Mutating an antibody Fv against SepF

The target was cell division inhibitor SepF from an unclassified Spiroplasma: MENLETFDIDRINHFIPKEYNDVKNMAVTLKKFKTISINFSDLSSKDKIRVLDFMMGVMYALNGTYNKITKNIYVIEL

The starting Fv, numbered sequentially along each chain, was: VH: QVQLQQSGTELMRPGASVKISCKAFGYTFTDHLMNWMKQRPGQGLDWIGYINPDDGETTNNRKFKGKATLTVDRSSSTAYMELSSLTSEDSAVYYCARTMPFTLIPEYWGQGTLVTVSA VL: DIVLTQSPTYLAVSLGQRATISCRASESVTLLGVIFLHWYQQKPGQPPKLLIYRGSILQSGIPARFSGSGSRTDFTLTINPVETDDVATYYCQQSFTGLFTFGSGTKLEIK

The two are predicted to dock like this:
């Protein structure tokens, strides 16, 4: 049937990190699946900046790109 | 073209306060943190803190808590640092520096503002 | 606070030779392979200029004779070959926790 429709936004690994330590699973998932969606709304401003900085480091090392969807939602693709 | 333009030299007396500015040009002001650094003559660099222009939140070196207050005016794309209760130890060049986008990496620095506190 | 210890404080190198500047952190500034150690050049009367970020990535517009290496606590800035334009003070800086510190600096001169 429509396999392409099962590849929509609902199939992107989406994270809502609660603390900085959540970056470990996010990095592993990004490296494995090549795409991650991150919602920063549950982090303090300080922790949002630290998580974002780390994930940009992973992205740049692996020649990825990012797209800021909203203030708190970013998609990173490798 | 990215540019950070800092306010001019300040000649101050002990006990006074001074507010110096850093006006940003050529980029989306709210996508980058704004840092402030201190450098005394012939010495190294001290990080004072940074401010996120998007929400006004600051992260400060505890060494400068009560000494330095960081603010932004988003409408004019300008960051400010106010130094209070000035002493001769505050005589230095002060730099603003914006980060690379969405990172904690200071990338582009202003020209510096000299503050001199004389007895 | 993460203390960054630079060595040497002063370095004199013959033109065309290799300069090596060390920065040692009091605790690791690397997490899961991501490095939070950066290098700056400062000439008298000028603001610092970013040379190397995340340990080894060359900033746009910086000559390839600058390179960075190391991880965790031990980092090296290498200038090879040294040219007259490289006379400056060099600083390492860490951003690991969002609480930044700078090394004390290394002044490079030409012999």
């Amino acid at each position: 049937m429509e396999n392409l429709e099962t590849f929509d936004i609902d199939r992107i690994n989406h994270f809502i990190p609660k603390e900085y330590n959540d970056v470990k699973n996010m990095a592993v998932t990004l490296k494995k699946f090549k795409t991650i969606s991150i919602n920063f709304s549950d982090l303090s401003s300080k922790d949002k900046i630290r998580v974002l900085d780390f994930m940009m480091g992973v992205m740049y090392a692996l020649n990825g790109t990012y797209n800021k969807i909203t203030k708190n939602i970013y998609v990173i693709e490798l | 073209q990215v540019q950070l333009q800092q306010s001019g030299t300040e000649l101050m007396r002990p006990g006074a306060s001074v507010k110096i500015s850093c006006k940003a040009f050529g980029y989306t002001f709210t996508d980058h943190l704004m840092n402030w650094m201190k450098q005394r003559p012939g010495q190294g660099l001290d990080w004072i803190g940074y401010i996120n222009p998007d929400d006004g939140e600051t992260t400060n070196n505890r060494k400068f808590k009560g000494k330095a207050t960081l603010t932004v005016d988003r409408s004019s794309s300008t960051a400010y640092m106010e130094l209070s209760s000035l002493t001769s130890e505050d005589s230095a060049v002060y730099y603003c520096a914006r980060t690379m986008p969405f990172t904690l990496i200071p990338e582009y620095w202003g020209q510096g503002t000299l503050v001199t506190v004389s007895a | 606070d993460i203390v960054l210890t630079q060595s040497p404080t002063y370095l004199a190198v013959s033109l065309g030779q290799r300069a090596t500047i060390s920065c040692r952190a009091s605790e690791s500034v690397t997490l899961l392979g991501v490095i939070f150690l950066h290098w700056y050049q400062q000439k008298p009367g000028q603001p610092p200029k970013l040379l190397i970020y995340r340990g080894s990535i060359l900033q746009s517009g910086i000559p390839a004779r600058f390179s960075g290496s190391g991880s965790r606590t031990d980092f090296t800035l290498t200038i090879n070959p040294v040219e007259t334009d490289d006379v400056a003070t060099y600083y390492c800086q860490q951003s690991f926790t969002g609480l930044f510190t700078f090394g004390s600096g290394t002044k490079l001169e030409i012999k």

All structures and binding effects here are computed predictions, not experimental measurements.

The first trial combined heavy-chain D54->E and T103->Y, and the predicted consequence was much weaker binding than in the parent, the best design so far. D54 in CDR-H2 had formed a salt bridge with target K71, and T103 in CDR-H3 had rested against target M56. The variant could not be placed reliably, leaving it unclear whether the longer acid or the bulky ring was responsible.

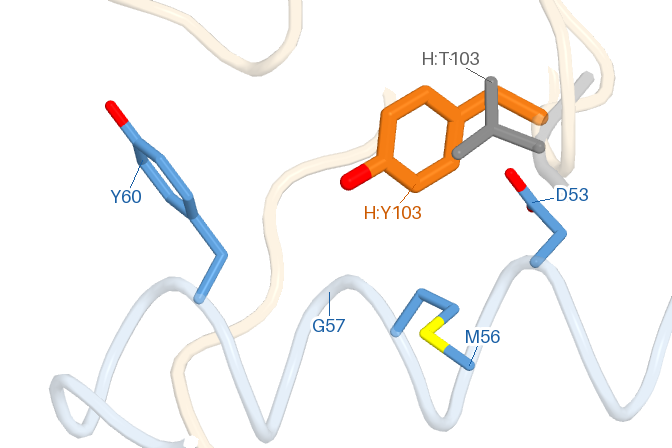
Heavy-chain T103->Y near target D53, M56, G57 and Y60, with the old side chain gray, the new one orange and target residues blue. These views use one predicted model apiece and draw its polar contacts as dashes; the text counts only contacts that most of the models share.

Light-chain F36->Y in CDR-L1 had a strongly negative effect on predicted binding. Phenylalanine had packed against target F54, whereas tyrosine only grazed it and target Y20 and D53. The added hydroxyl may have been hard to accommodate beside that hydrophobic ring.

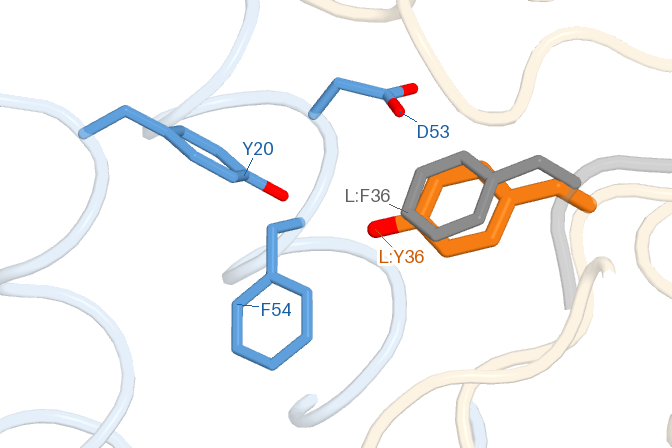
Light-chain F36->Y with target Y20, D53 and F54.

With heavy-chain L33->P and P101->K, predicted affinity declined from the parent. Proline at 33 in CDR-H1 kept leucine's contact with target I49, while lysine at 101 lost a faint one with target Y66. These small differences explained little, though exchanging prolines could have altered both loops.

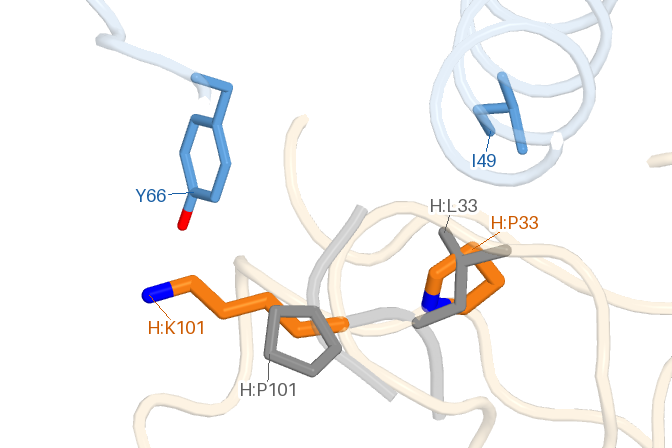
Heavy-chain L33->P and P101->K with target I49 and Y66.

Pairing heavy-chain F102->L with light-chain V34->A weakened predicted binding sharply. F102 in CDR-H3 had lain against target L52, Y66, K68 and Y74, a patch leucine hardly reached. Alanine at 34 in CDR-L1 touched target V58 instead of F54 and G57. The Fv shifted and lost salt bridges to target K68 and K71, perhaps because the smaller side chains seated it less securely.

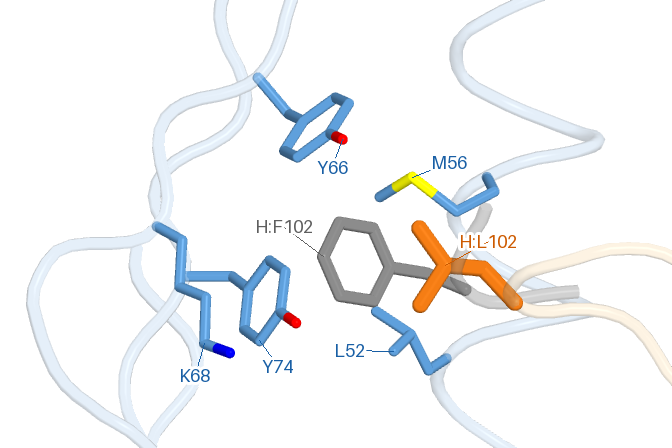
Heavy-chain F102->L with target L52, M56, Y66, K68 and Y74.

The effect of light-chain S95->H on modelled binding was positive. Serine in CDR-L3 had made no lasting contact, but histidine reached target D53, packing against it and forming a hydrogen bond. A longer donor facing this carboxylate apparently outweighed some packing lost elsewhere. The variant became the parent.

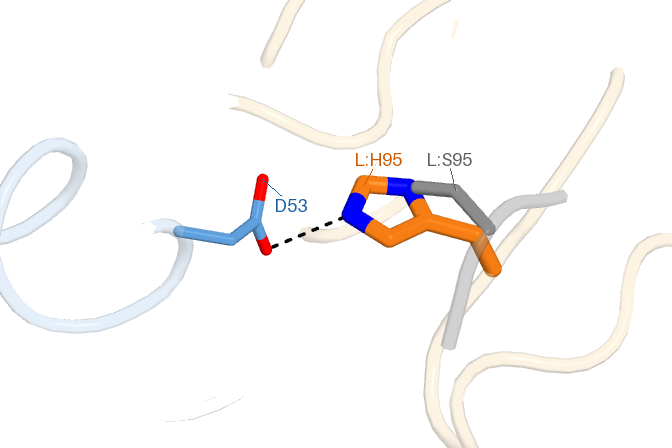
Light-chain S95->H with target D53.

For heavy-chain T103->K with light-chain H95->N, predicted affinity fell far below the parent. The Fv adopted a different pose, with lysine forming a salt bridge to target D10, where threonine had brushed target D53 and M56. Asparagine lacked histidine's bond to target D53. The new salt bridge evidently did not make up for leaving the original arrangement.

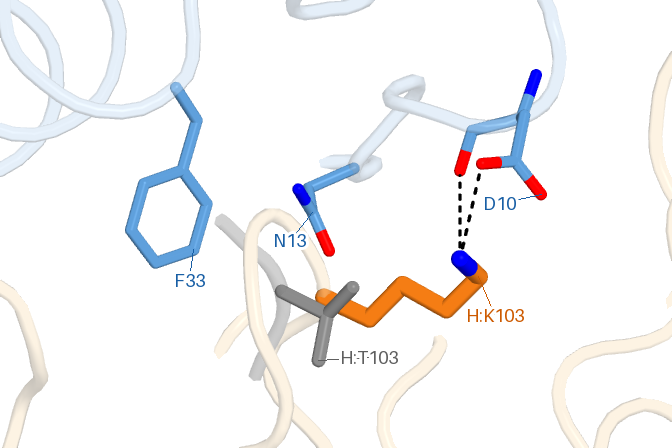
Heavy-chain T103->K with target D10, N13 and F33, the parent overlaid on the variant's pose.

The computed consequence of light-chain R54->N was weakened binding. This CDR-L2 arginine had formed a salt bridge with target D53 and a hydrogen bond to its backbone. Short, neutral asparagine only skimmed target G57 and Y60, suggesting that the position needed reach and positive charge.

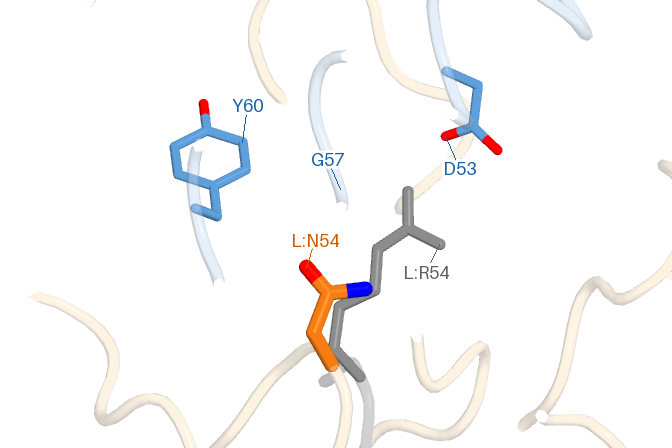
Light-chain R54->N with target D53, G57 and Y60.

Heavy-chain T99->E and L104->I, both in CDR-H3, together had a neutral predicted effect. Neither residue at 99 engaged the target. Isoleucine preserved leucine's packing against target I49 and D53 and its backbone hydrogen bond to D53, as might be expected of a similarly sized hydrophobe. The parent was retained.

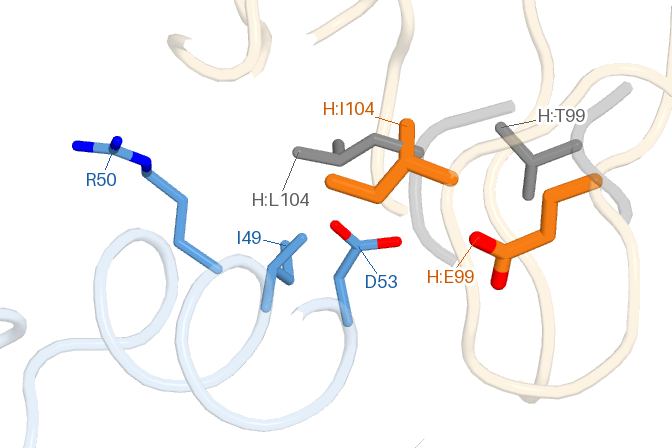
Heavy-chain L104->I and T99->E with target I49, R50 and D53.

Light-chain F36->A with H95->R brought a steep decline in predicted affinity. No dependable pose emerged. The pair removed a ring that had met target F54 and replaced the histidine bonded to target D53. Arginine can pair with an acid, but its contribution could not be separated from the lost ring.

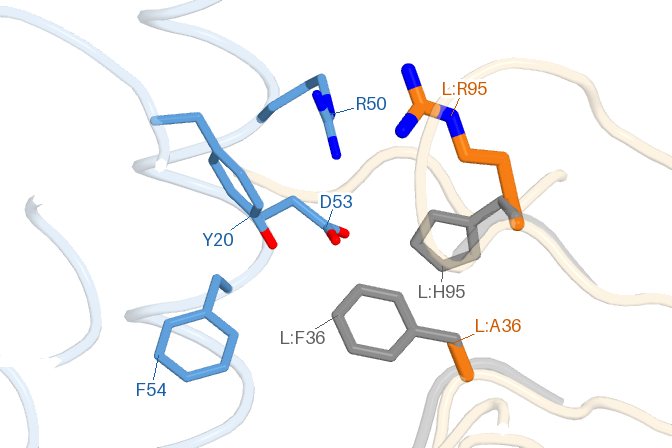
Light-chain H95->R and F36->A overlaid on the parent's pose, with target Y20, R50, D53 and F54.

Combining heavy-chain D54->I and light-chain L32->F greatly weakened predicted binding. Isoleucine could not replace the salt bridge to target K71. Phenylalanine in CDR-L1 still met target K24 and F54 but lacked leucine's backbone hydrogen bond to target K31. Either polar loss could have mattered.

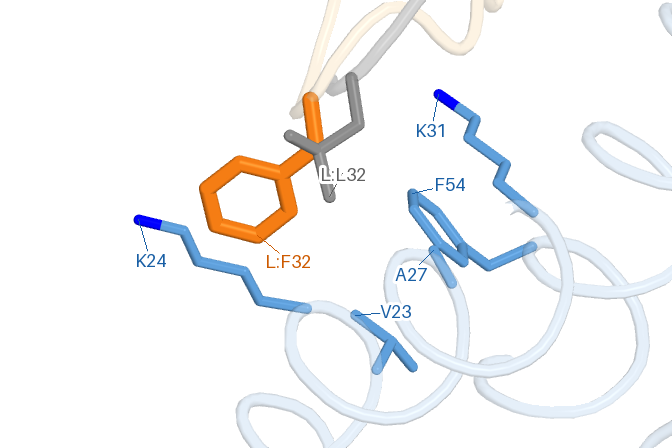
Light-chain L32->F with target V23, K24, A27, K31 and F54.

The modelled effect of heavy-chain D55->H and F102->V was negative. Histidine in CDR-H2 kept the hydrogen bond to target S45, and valine still contacted target L52, M56, Y66 and Y74. Heavy-chain N52 lost touch with target I49, but other contacts appeared, so the cause remained unclear.

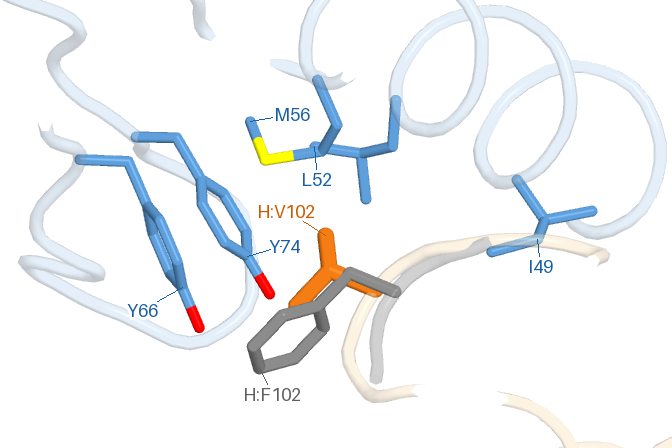
Heavy-chain F102->V with target I49, L52, M56, Y66 and Y74.

With light-chain L31->F and F96->K, predicted affinity improved on the parent. Position 31 in CDR-L1 stayed against target F54, and position 96 in CDR-L3 remained only marginally in contact with target R50. The gains lay elsewhere: light-chain Y53 and I57 met target Y60, and light-chain R54 met target G57, although light-chain F36 drew away from target F54. Neither mutation could be credited alone, and both were carried forward.

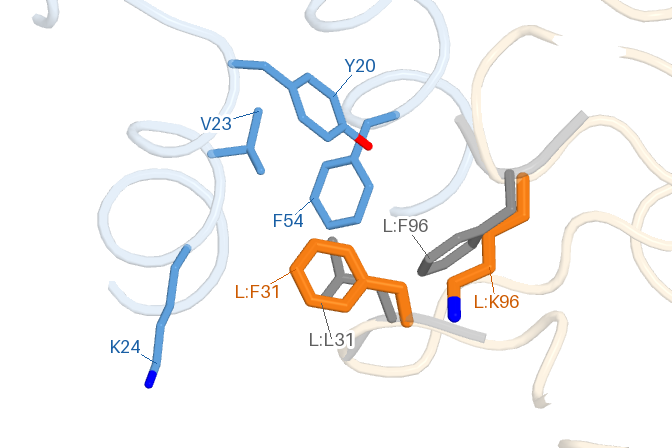
Light-chain L31->F and F96->K with target Y20, V23, K24 and F54.

Heavy-chain F102->D alone resulted in much weaker predicted binding. The complex could not be modelled with confidence. In this parent, exchanging the ring for a small charged group presumably sacrificed packing against target L52, M56, Y66, K68 and Y74 without compensation.

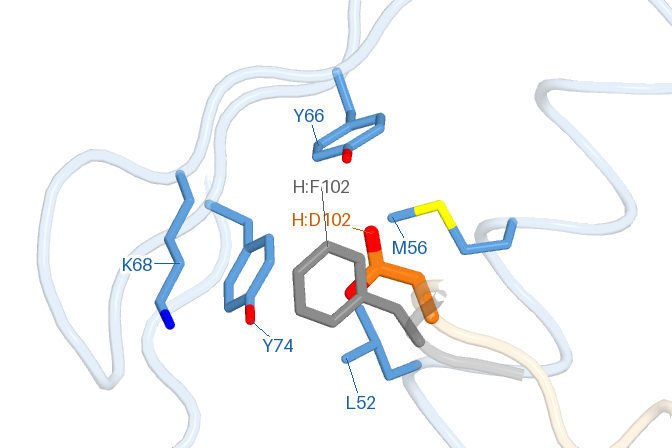
Heavy-chain F102->D overlaid on the parent's pose, with target L52, M56, Y66, K68 and Y74.

Heavy-chain N52->I together with F102->D had a positive predicted effect. Asparagine in CDR-H2 had hydrogen-bonded to target S45 and touched I49, whereas isoleucine lay against target S45 and K46. Aspartate kept contact with target L52, M56 and Y74 and formed hydrogen bonds to Y66 and Y74, whose hydroxyls suit a carboxylate. Since F102->D alone had fared badly, isoleucine may have helped seat the aspartate, though N52->I was never tested alone. Both entered the parent.

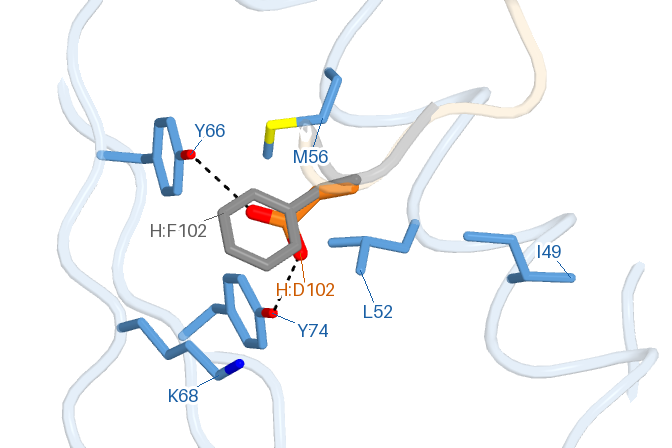
Heavy-chain F102->D with target I49, L52, M56, Y66, K68 and Y74.

Light-chain G98->A in CDR-L3 left predicted affinity about level with the parent. Both residues only brushed target R50, so the added methyl probably had little to engage. The mutation was not kept.

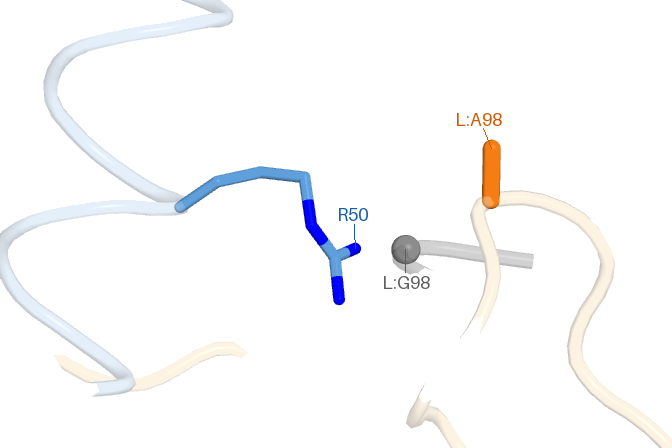
Light-chain G98->A with target R50.

The predicted consequence of heavy-chain I52->Y with light-chain F36->Y was far weaker binding. No credible pose was found. Tyrosine may have been too bulky where isoleucine met target S45 and K46. However, F36->Y had already been damaging alone and could have been again, even though light-chain F36 now only grazed the target.

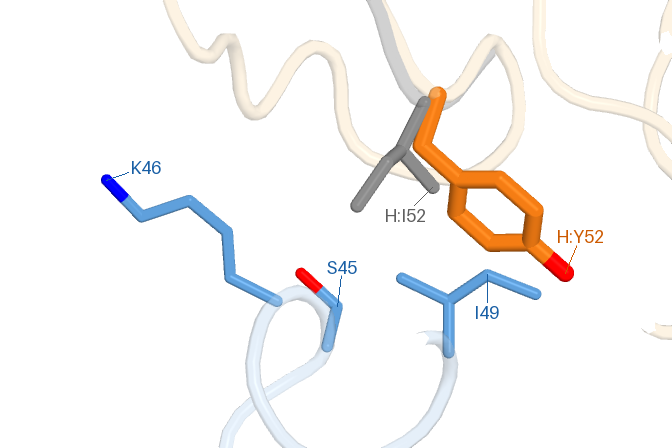
Heavy-chain I52->Y overlaid on the parent's pose, with target S45, K46 and I49.

The effect of heavy-chain D31->S and light-chain F31->L on computed binding was neutral. The CDR-H1 aspartate's original salt bridge with target K68 had already faded to a slight touch, so serine had little to lose. Leucine covered target F54 as phenylalanine had, suggesting that a ring was unnecessary. The parent stayed.

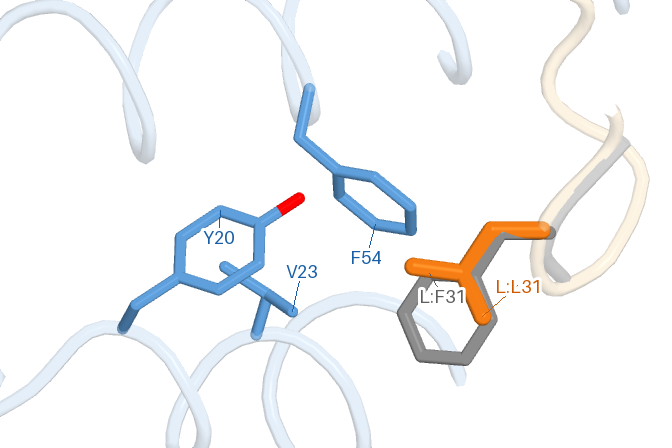
Light-chain F31->L with target Y20, V23 and F54.

Light-chain F31->Y produced no appreciable departure from the parent in predicted affinity. Tyrosine also lay against target F54, so this position, unlike light-chain 36, seemed to have room for a hydroxyl. It was not adopted.

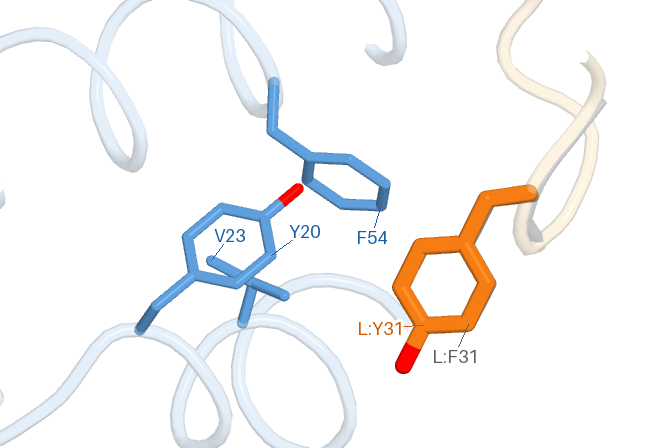
Light-chain F31->Y with target Y20, V23 and F54.

The best design carried heavy-chain N52->I and F102->D with light-chain L31->F, S95->H and F96->K, and was predicted to bind far better than the start, with a confidently modelled interface: VH: QVQLQQSGTELMRPGASVKISCKAFGYTFTDHLMNWMKQRPGQGLDWIGYIIPDDGETTNNRKFKGKATLTVDRSSSTAYMELSSLTSEDSAVYYCARTMPDTLIPEYWGQGTLVTVSA VL: DIVLTQSPTYLAVSLGQRATISCRASESVTFLGVIFLHWYQQKPGQPPKLLIYRGSILQSGIPARFSGSGSRTDFTLTINPVETDDVATYYCQQHKTGLFTFGSGTKLEIK

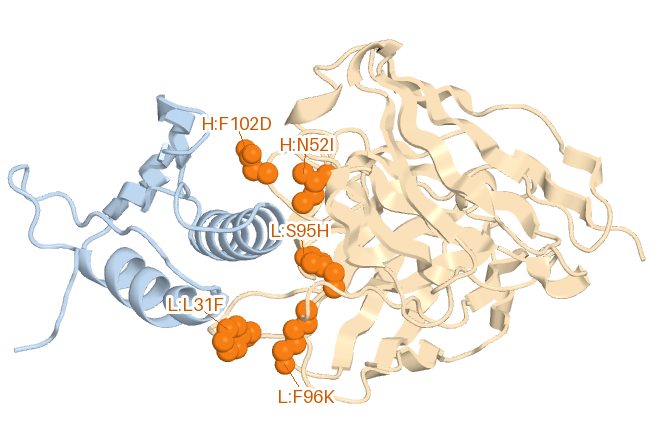
The final complex, with the target pale blue, the Fv pale orange and the mutated side chains as orange spheres.

Overall, the predictions favored surrounding target D53 with a light-chain arginine at 54, a light-chain histidine at 95 and the backbone of heavy-chain 104, where leucine or isoleucine also covered target I49. They favored hydrophobic cover for target F54 from light-chain L32, V34 and position 31, which accepted leucine, phenylalanine or tyrosine. Light-chain Y53 and I57 added packing against target Y60. The best design also kept heavy-chain D54 paired with target K71, D55 with target S45 and T103 with target M56. Facing target Y66 and Y74, heavy-chain 102 suited phenylalanine or, alongside heavy-chain I52, a hydrogen-bonding aspartate.

The predictions argued against tyrosine at light-chain 36, asparagine at light-chain 54 and aspartate at heavy-chain 102 without its partner mutation. Replacing heavy-chain D54 or T103, or placing smaller aliphatic residues at heavy-chain 102, was also unfavorable, though these were tried only in combinations.